Design review of a minibinder for a putative restriction endonuclease domain

The target is a putative restriction endonuclease domain-containing protein from Desulfobacteraceae.

Target sequence: MTAQLQDKNKMTPGEYLALEKSALDIKYEFFDGEAFAMVGAGRNHNRINVNLTVALGGKFKADKSTCNLFSNDMRVKIAENYVYPDIVIYCGDAEFEDDEFDTLTNPVVIMEILSDSTEVFDRGKKFAYYQTIPTLQEYILVSQKECRVEQYTRSGDGWLYRSYKGADRILKMESVNCELPLSEIYWDVEFESK

Starting binder sequence: EELEVEVEVEVEIETEIEVEVEVEVEVDDEDNEVNIYVVVEDEDGDEYNPAYTVPLPDPGSYSVTKRITVFEDDGDIVIAPPGVEPTRR

The two are predicted to dock like this:
Amino acid sequence: MTAQLQDKNKMTPGEYLALEKSALDIKYEFFDGEAFAMVGAGRNHNRINVNLTVALGGKFKADKSTCNLFSNDMRVKIAENYVYPDIVIYCGDAEFEDDEFDTLTNPVVIMEILSDSTEVFDRGKKFAYYQTIPTLQEYILVSQKECRVEQYTRSGDGWLYRSYKGADRILKMESVNCELPLSEIYWDVEFESK
Amino acid sequence: EELEVEVEVEVEIETEIEVEVEVEVEVDDEDNEVNIYVVVEDEDGDEYNPAYTVPLPDPGSYSVTKRITVFEDDGDIVIAPPGVEPTRR
């Protein structure tokens, strides 16, 4: 018997949280009544995640920013859904759903490092979920295949889209007052030939 | 009631450089939403491919109009849709 969707019946948020509390070595994301086991990431994903964490953490500390970040083990709540973004940035005090589980409720920036298996979902339906978070100002997609970062920035009722390509470009995250050269994001990263 | 949606996407190009624009529309009956995928290619061959979701409150008949503006800001290509609420038919 597995802890996943054995019978393909919908699972309640409470049942999901119980699954997560009992899980010893697997994290699960939860979308619309279904839990999805998370798998390990490859070399480039891990390198980029470290680069982002070091660069952002260093910048926020140096600037004595009111913003800070969590890496890929911080759960975030979206309405009745639960996710683990690769990077989540908050500002001011971090807010959590309850005292029992550390589930962040007030992200300002979410970053996802794209993989072949998740790219369509991350660009489409996952972003649609993220758009419902009132505090969210930026959604950023980081390529593993080339030196490229895409940025959605909340503007009025919609989201402005920019794409940054090349190591000489600088990602400007105005919502958290941070500029991040792509050369730092992709430091020591080697792309496969396509 | 089944979901029926008429979708109109208008593209306004305000760039000095030449761009090519493609739009694909997907109606998702299961989630009651319209997904709009945009691909803009500039003269250097760089792609800009935002996606937009228009949620619908319940099954029914809707008209969705979305205007996509492609413009330049500080030397960058920026793609902006205006806010568009679905109109019940």

All structures and binding outcomes described here were predicted by computation, not measured.

Relative to the starting binder, the first parent, Asp76→Ser + Gly83→Ser was predicted to bind worse. Asp76, on the binder's sixth strand, had formed a salt bridge with the target's Arg169. Serine hydrogen bonded to that arginine and to the target's Ser163 backbone and lay against its Arg162, but the lost charge probably mattered more. Loop position 83 only grazed the target either way.

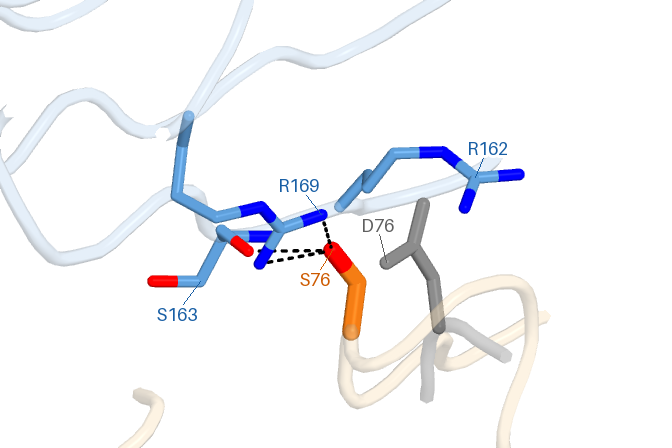
Asp76→Ser near the target's Arg162, Ser163 and Arg169, with the old side chain gray, the new one orange and target residues blue. In every panel, a dashed line is a polar contact in that particular model; the text follows the consensus of the predictions, so the two can differ.

Asn49→Leu + Thr69→Ser, compared with the parent, was predicted to reduce affinity. Asn49, on the binder's fourth strand, had hydrogen bonded to the target's Arg148 and Tyr161. Leucine, lacking a polar side chain, instead rested on the target's Arg123 and made a backbone hydrogen bond to its Tyr152. Position 69 had no lasting contact, so the change at 49 was the likelier cause.

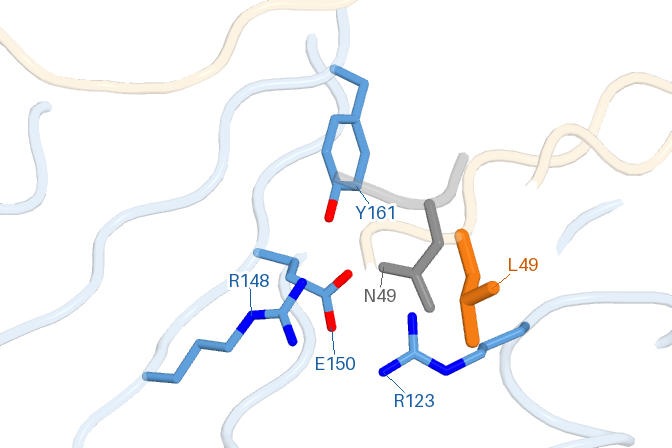
Asn49→Leu with the target's Arg123, Arg148, Glu150 and Tyr161.

The Asp73→Thr variant was expected to show weaker binding than the parent. Asp73, on the binder's fifth strand, had formed a salt bridge with the target's Arg162, which the neutral threonine hardly reached. As the only mutation, it pointed to the value of an acid here.

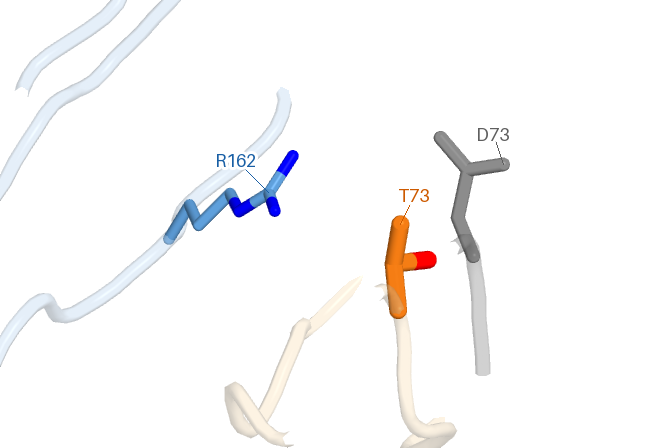
Asp73→Thr beside the target's Arg162.

For Asp46→Tyr + Asn49→Gln, computed affinity was far lower than the parent's. Tyr46 leaned on the target's Lys165, where aspartate had made a salt bridge. Glutamine kept the amide of Asn49 but, being longer, apparently could not place it, and the hydrogen bonds to the target's Arg148 and Tyr161 disappeared. Either loss could have contributed.

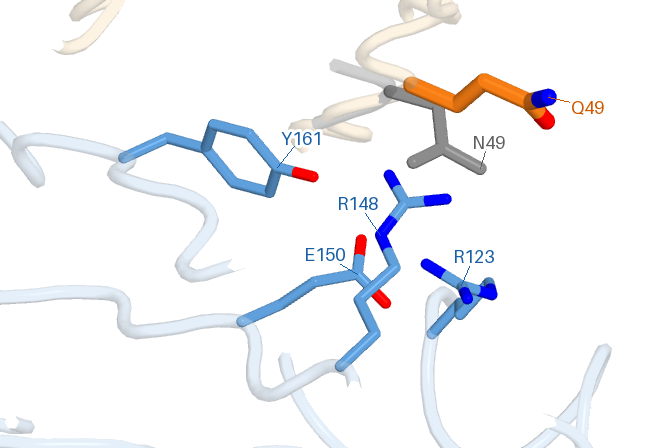
Asn49→Gln among the target's Arg123, Arg148, Glu150 and Tyr161.

Relative to the parent, Tyr48→Phe + Pro50→Val + Asp76→Ile was predicted to bind far worse. In the parent, Tyr48 had rested on the target's Tyr161 and Ser163, Pro50 on its Tyr152 and Tyr161, and Asp76 had paired with its Arg169. The variant could not be placed reliably on the target, so there were no new contacts to apportion the blame.

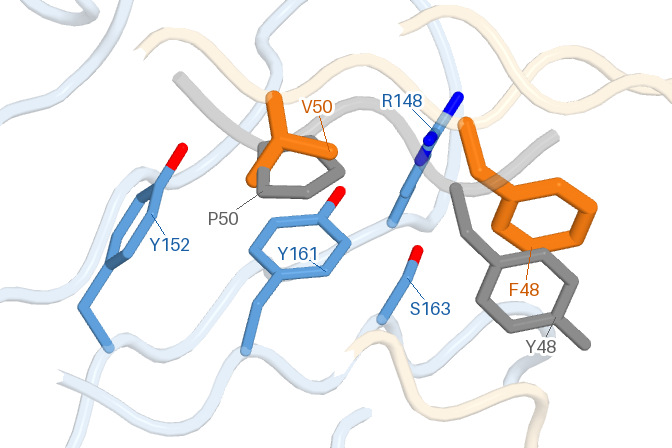
Tyr48→Phe and Pro50→Val with the target's Arg148, Tyr152, Tyr161 and Ser163.

Asp46→Asn + Asn49→Arg + Ala80→Leu was predicted to lower affinity from the parent's level. The salt bridge to the target's Lys165 became a neutral hydrogen bond. Arg49 lost the bonds to the target's Arg148 and Tyr161, making only a backbone bond to its Tyr152, and brought positive charge to an arginine-rich surface. These changes apparently outweighed Leu80's packing against the target's Leu160 and a new salt bridge from binder Asp74 to target Arg169.

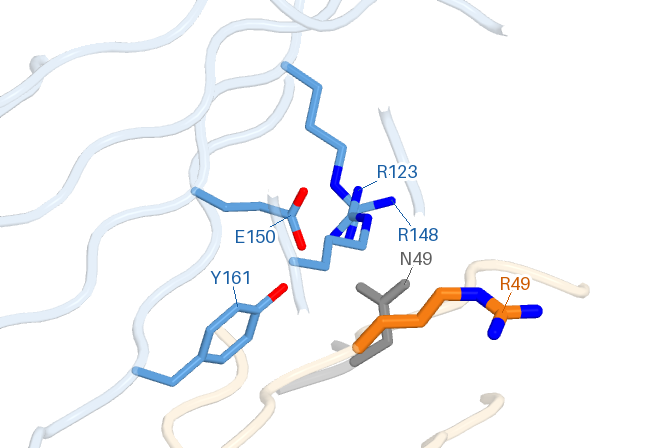
Asn49→Arg with the target's Arg123, Arg148, Glu150 and Tyr161.

The Pro50→Ile + Ala51→Ile variant was expected to bind more strongly than the parent, and replaced it. Ile50 kept proline's contacts with the target's Tyr152 and Tyr161 and added its Trp159. Ala51 had touched the target's Arg123 and bonded to its Tyr152, whereas Ile51 lay on Gly124 and Phe127 of the target helix, with a backbone hydrogen bond to Gln131. The binder shifted, Tyr48 gained contacts with the target's Arg148 and Lys165, and Asn49 lost its original hydrogen bonds. Greater hydrophobic coverage plausibly explained the gain, though neither isoleucine was introduced alone.

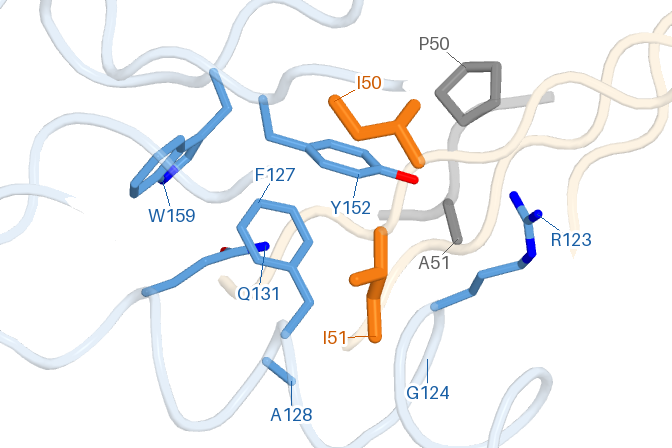
Ala51→Ile and Pro50→Ile with the target's Arg123, Gly124, Phe127, Ala128, Gln131, Tyr152 and Trp159.

For Tyr37→Glu + Ile50→Tyr + Val78→Asp, computed affinity fell far below the new parent's, and no dependable binding arrangement emerged. Tyr37, on the binder's third strand, had only skimmed the target's Gly124. Tyrosine may have crowded the aromatic residues around Ile50, and aspartate put a charge where Val78 had covered the target's Leu160 and Arg162. These possibilities could not be separated.

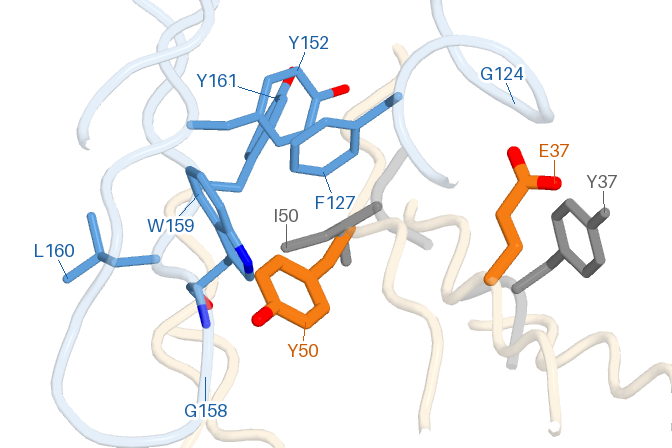
Ile50→Tyr and Tyr37→Glu, laid onto the parent's pose, with the target's Gly124, Phe127, Tyr152 and Gly158 through Tyr161.

Relative to the parent, Asn49→Arg + Ala80→Leu was predicted to bind worse. Arg49 kept the backbone hydrogen bond to the target's Tyr152 but lay against its Arg123, bringing like charges together. Position 80 touched the target's Leu160 both before and after. Binder Ile50 lost contact with target Tyr161, and binder Val84 with target Leu160, suggesting that the surrounding fit had been disturbed.

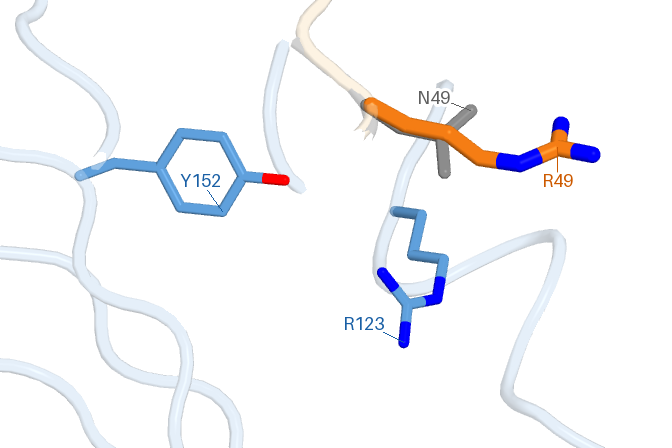
Asn49→Arg beside the target's Arg123 and Tyr152.

Asp73→Glu, compared with the parent, was predicted to reduce affinity. Glutamate retained both the packing and the salt bridge with the target's Arg162, so the local contacts did not explain the result. The longer side chain may have displaced its neighbours, since binder Asp74 lost its salt bridge to target Arg169 and binder Val84 left target Leu160.

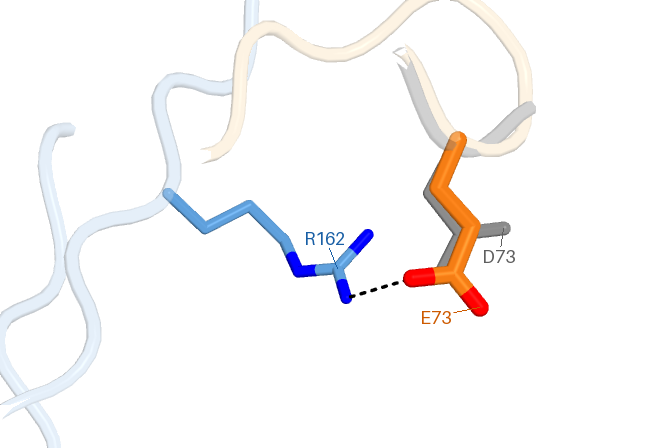
Asp73→Glu beside the target's Arg162.

The Asp42→Gly + Ile51→Phe variant was expected to show far weaker binding than the parent. Phe51 still lay on the target's Gly124 but lost isoleucine's contacts with its Phe127 and Gln131. Binder Asp46 and Tyr48 also lost contacts around the target's Lys165 and Arg148. The ring may have fitted poorly against the helix, although glycine could also have loosened the third strand, where Asp42 had been only marginally in touch with the target.

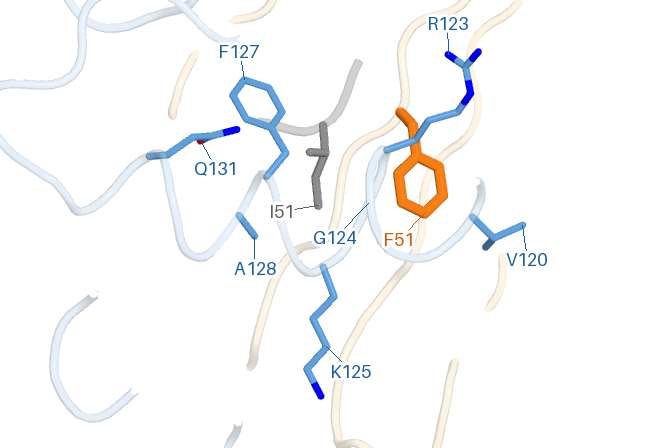
Ile51→Phe with the target's Val120, Arg123, Gly124, Lys125, Phe127, Ala128 and Gln131.

For Pro81→Ile, computed affinity was higher than the parent's, and the mutation was carried forward. Proline, on the binder's sixth strand, had rested on the target's Leu160. Isoleucine packed against the target's Tyr152 and Trp159 and formed a backbone-to-backbone hydrogen bond with Trp159. Unlike proline it has a backbone NH, which probably helped extend the pairing of binder and target strands. The binder shifted again, bringing Glu33 onto the target's Lys125, Ile51 onto its Val120 and the Asn49 backbone to its Arg123, while Tyr48 left the target's Arg148 and Lys165.

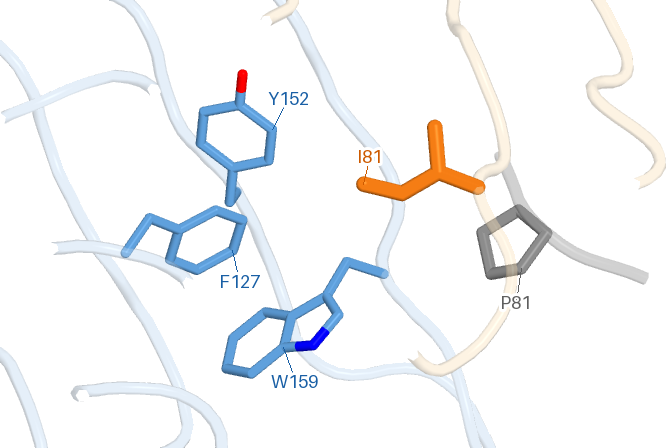
Pro81→Ile, with the old binder laid onto the new pose, near the target's Phe127, Tyr152 and Trp159.

Relative to this parent, Asp73→Glu + Ala80→Leu was predicted to bind about the same, and was not kept. Glu73 preserved the salt bridge to the target's Arg162 but not aspartate's packing or backbone hydrogen bond, and binder Asp76 also lost hold of that arginine. Leu80 covered the target's Leu160, which alanine now hardly reached. A gain at 80 may have offset a loss at 73.

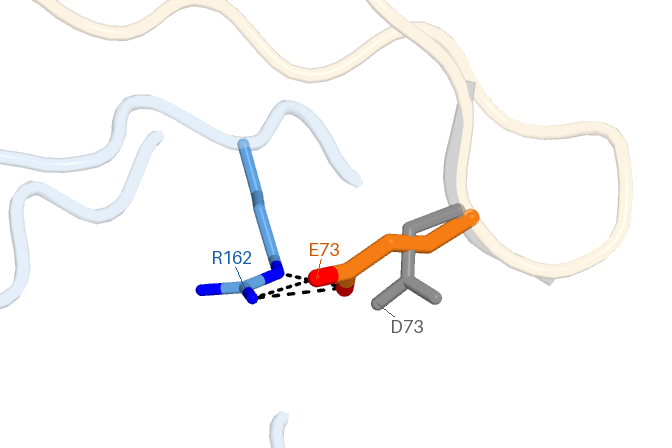
Asp73→Glu with the target's Arg162.

Ile17→Val + Ala80→Leu + Pro82→Ser, compared with the parent, was predicted to enhance affinity and became the next parent. Leu80 again settled on the target's Leu160, while position 82 stayed at the fringe near its Gly158 and loop position 17 had no stable target contact. Binder Tyr52 gained packing on the target's Phe127 and Gln131 and a hydrogen bond to the latter. Ile81 lost its side-chain packing, and Gly83 its backbone bond to the target's Asp157. Leucine offered the most direct explanation, but its contribution was not isolated.

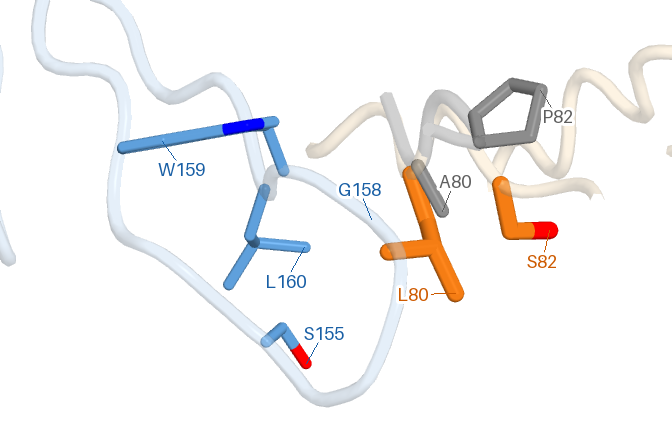
Ala80→Leu and Pro82→Ser with the target's Ser155, Gly158, Trp159 and Leu160.

The Ile50→Ala variant was expected to bind more weakly than the parent. Alanine still touched the target's Tyr161, but binder Tyr48 left that ring, Asp46 lost its salt bridge to target Lys165, and Asn49 lost its backbone bond to target Arg123. New contacts with the target's Tyr152 and Trp159 evidently did not compensate. Isoleucine's bulk probably helped seat the whole fourth strand.

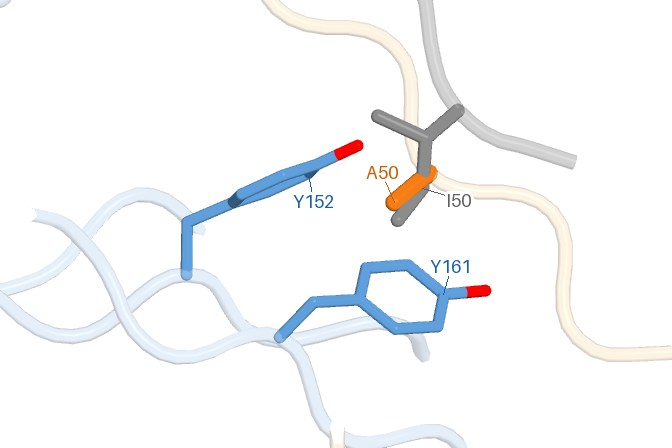
Ile50→Ala beside the target's Tyr152 and Tyr161.

For Asp46→Glu + Tyr52→His + Phe71→Leu, computed affinity was similar to the parent's, and the parent was retained. Glu46 formed salt bridges with both Lys165 and Arg148 of the target, where aspartate had reached only the lysine. The smaller His52 largely withdrew from the target's Phe127 and Gln131, and Leu71 from its Leu160. Better charge pairing may have balanced poorer packing.

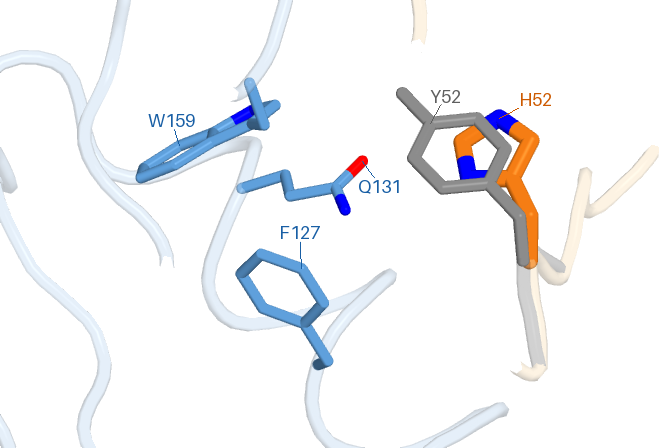
Tyr52→His with the target's Phe127, Gln131 and Trp159.

The best design overall carried Ile17→Val + Pro50→Ile + Ala51→Ile + Ala80→Leu + Pro81→Ile + Pro82→Ser. It was predicted to bind far better than the starting binder, with a confidently modelled interface.

Final binder sequence: EELEVEVEVEVEIETEVEVEVEVEVEVDDEDNEVNIYVVVEDEDGDEYNIIYTVPLPDPGSYSVTKRITVFEDDGDIVILISGVEPTRR

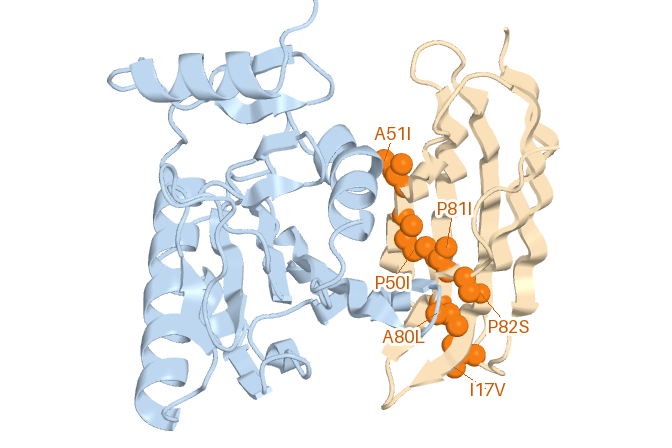
The whole final complex, with the target pale blue, the binder pale orange and side chains that differ from the start as orange spheres.

The predictions favored a binder that paired its sixth strand with the target's Trp159 to Tyr161 through the backbones of Ile79 and Ile81, with proline best avoided at 81. They favored hydrophobic cover of the target's Leu160 by Val78, Leu80 and Phe71, and of its Tyr161 by Tyr48, Ile50 and Ile79. On the fourth strand, isoleucine suited both 50 and 51, the latter lying against the target helix alongside Tyr52 and Thr53. Alanine appeared too small at 50, and variants with an aromatic ring at 50 or 51 fared far worse, though always with other mutations present.

Around this core, the predictions favored binder acids facing the target's basic residues: Asp73 at Arg162, Asp76 at Arg162 and Arg169, aspartate or possibly glutamate at 46 facing Lys165, and Glu33 at Lys125. Every variant that neutralized 46, 73 or 76 was predicted to bind worse, and glutamate brought no advantage at 73. Asparagine remained the safest choice at 49, where variants carrying leucine, glutamine or arginine all fell short, although none of those mutations was tested alone.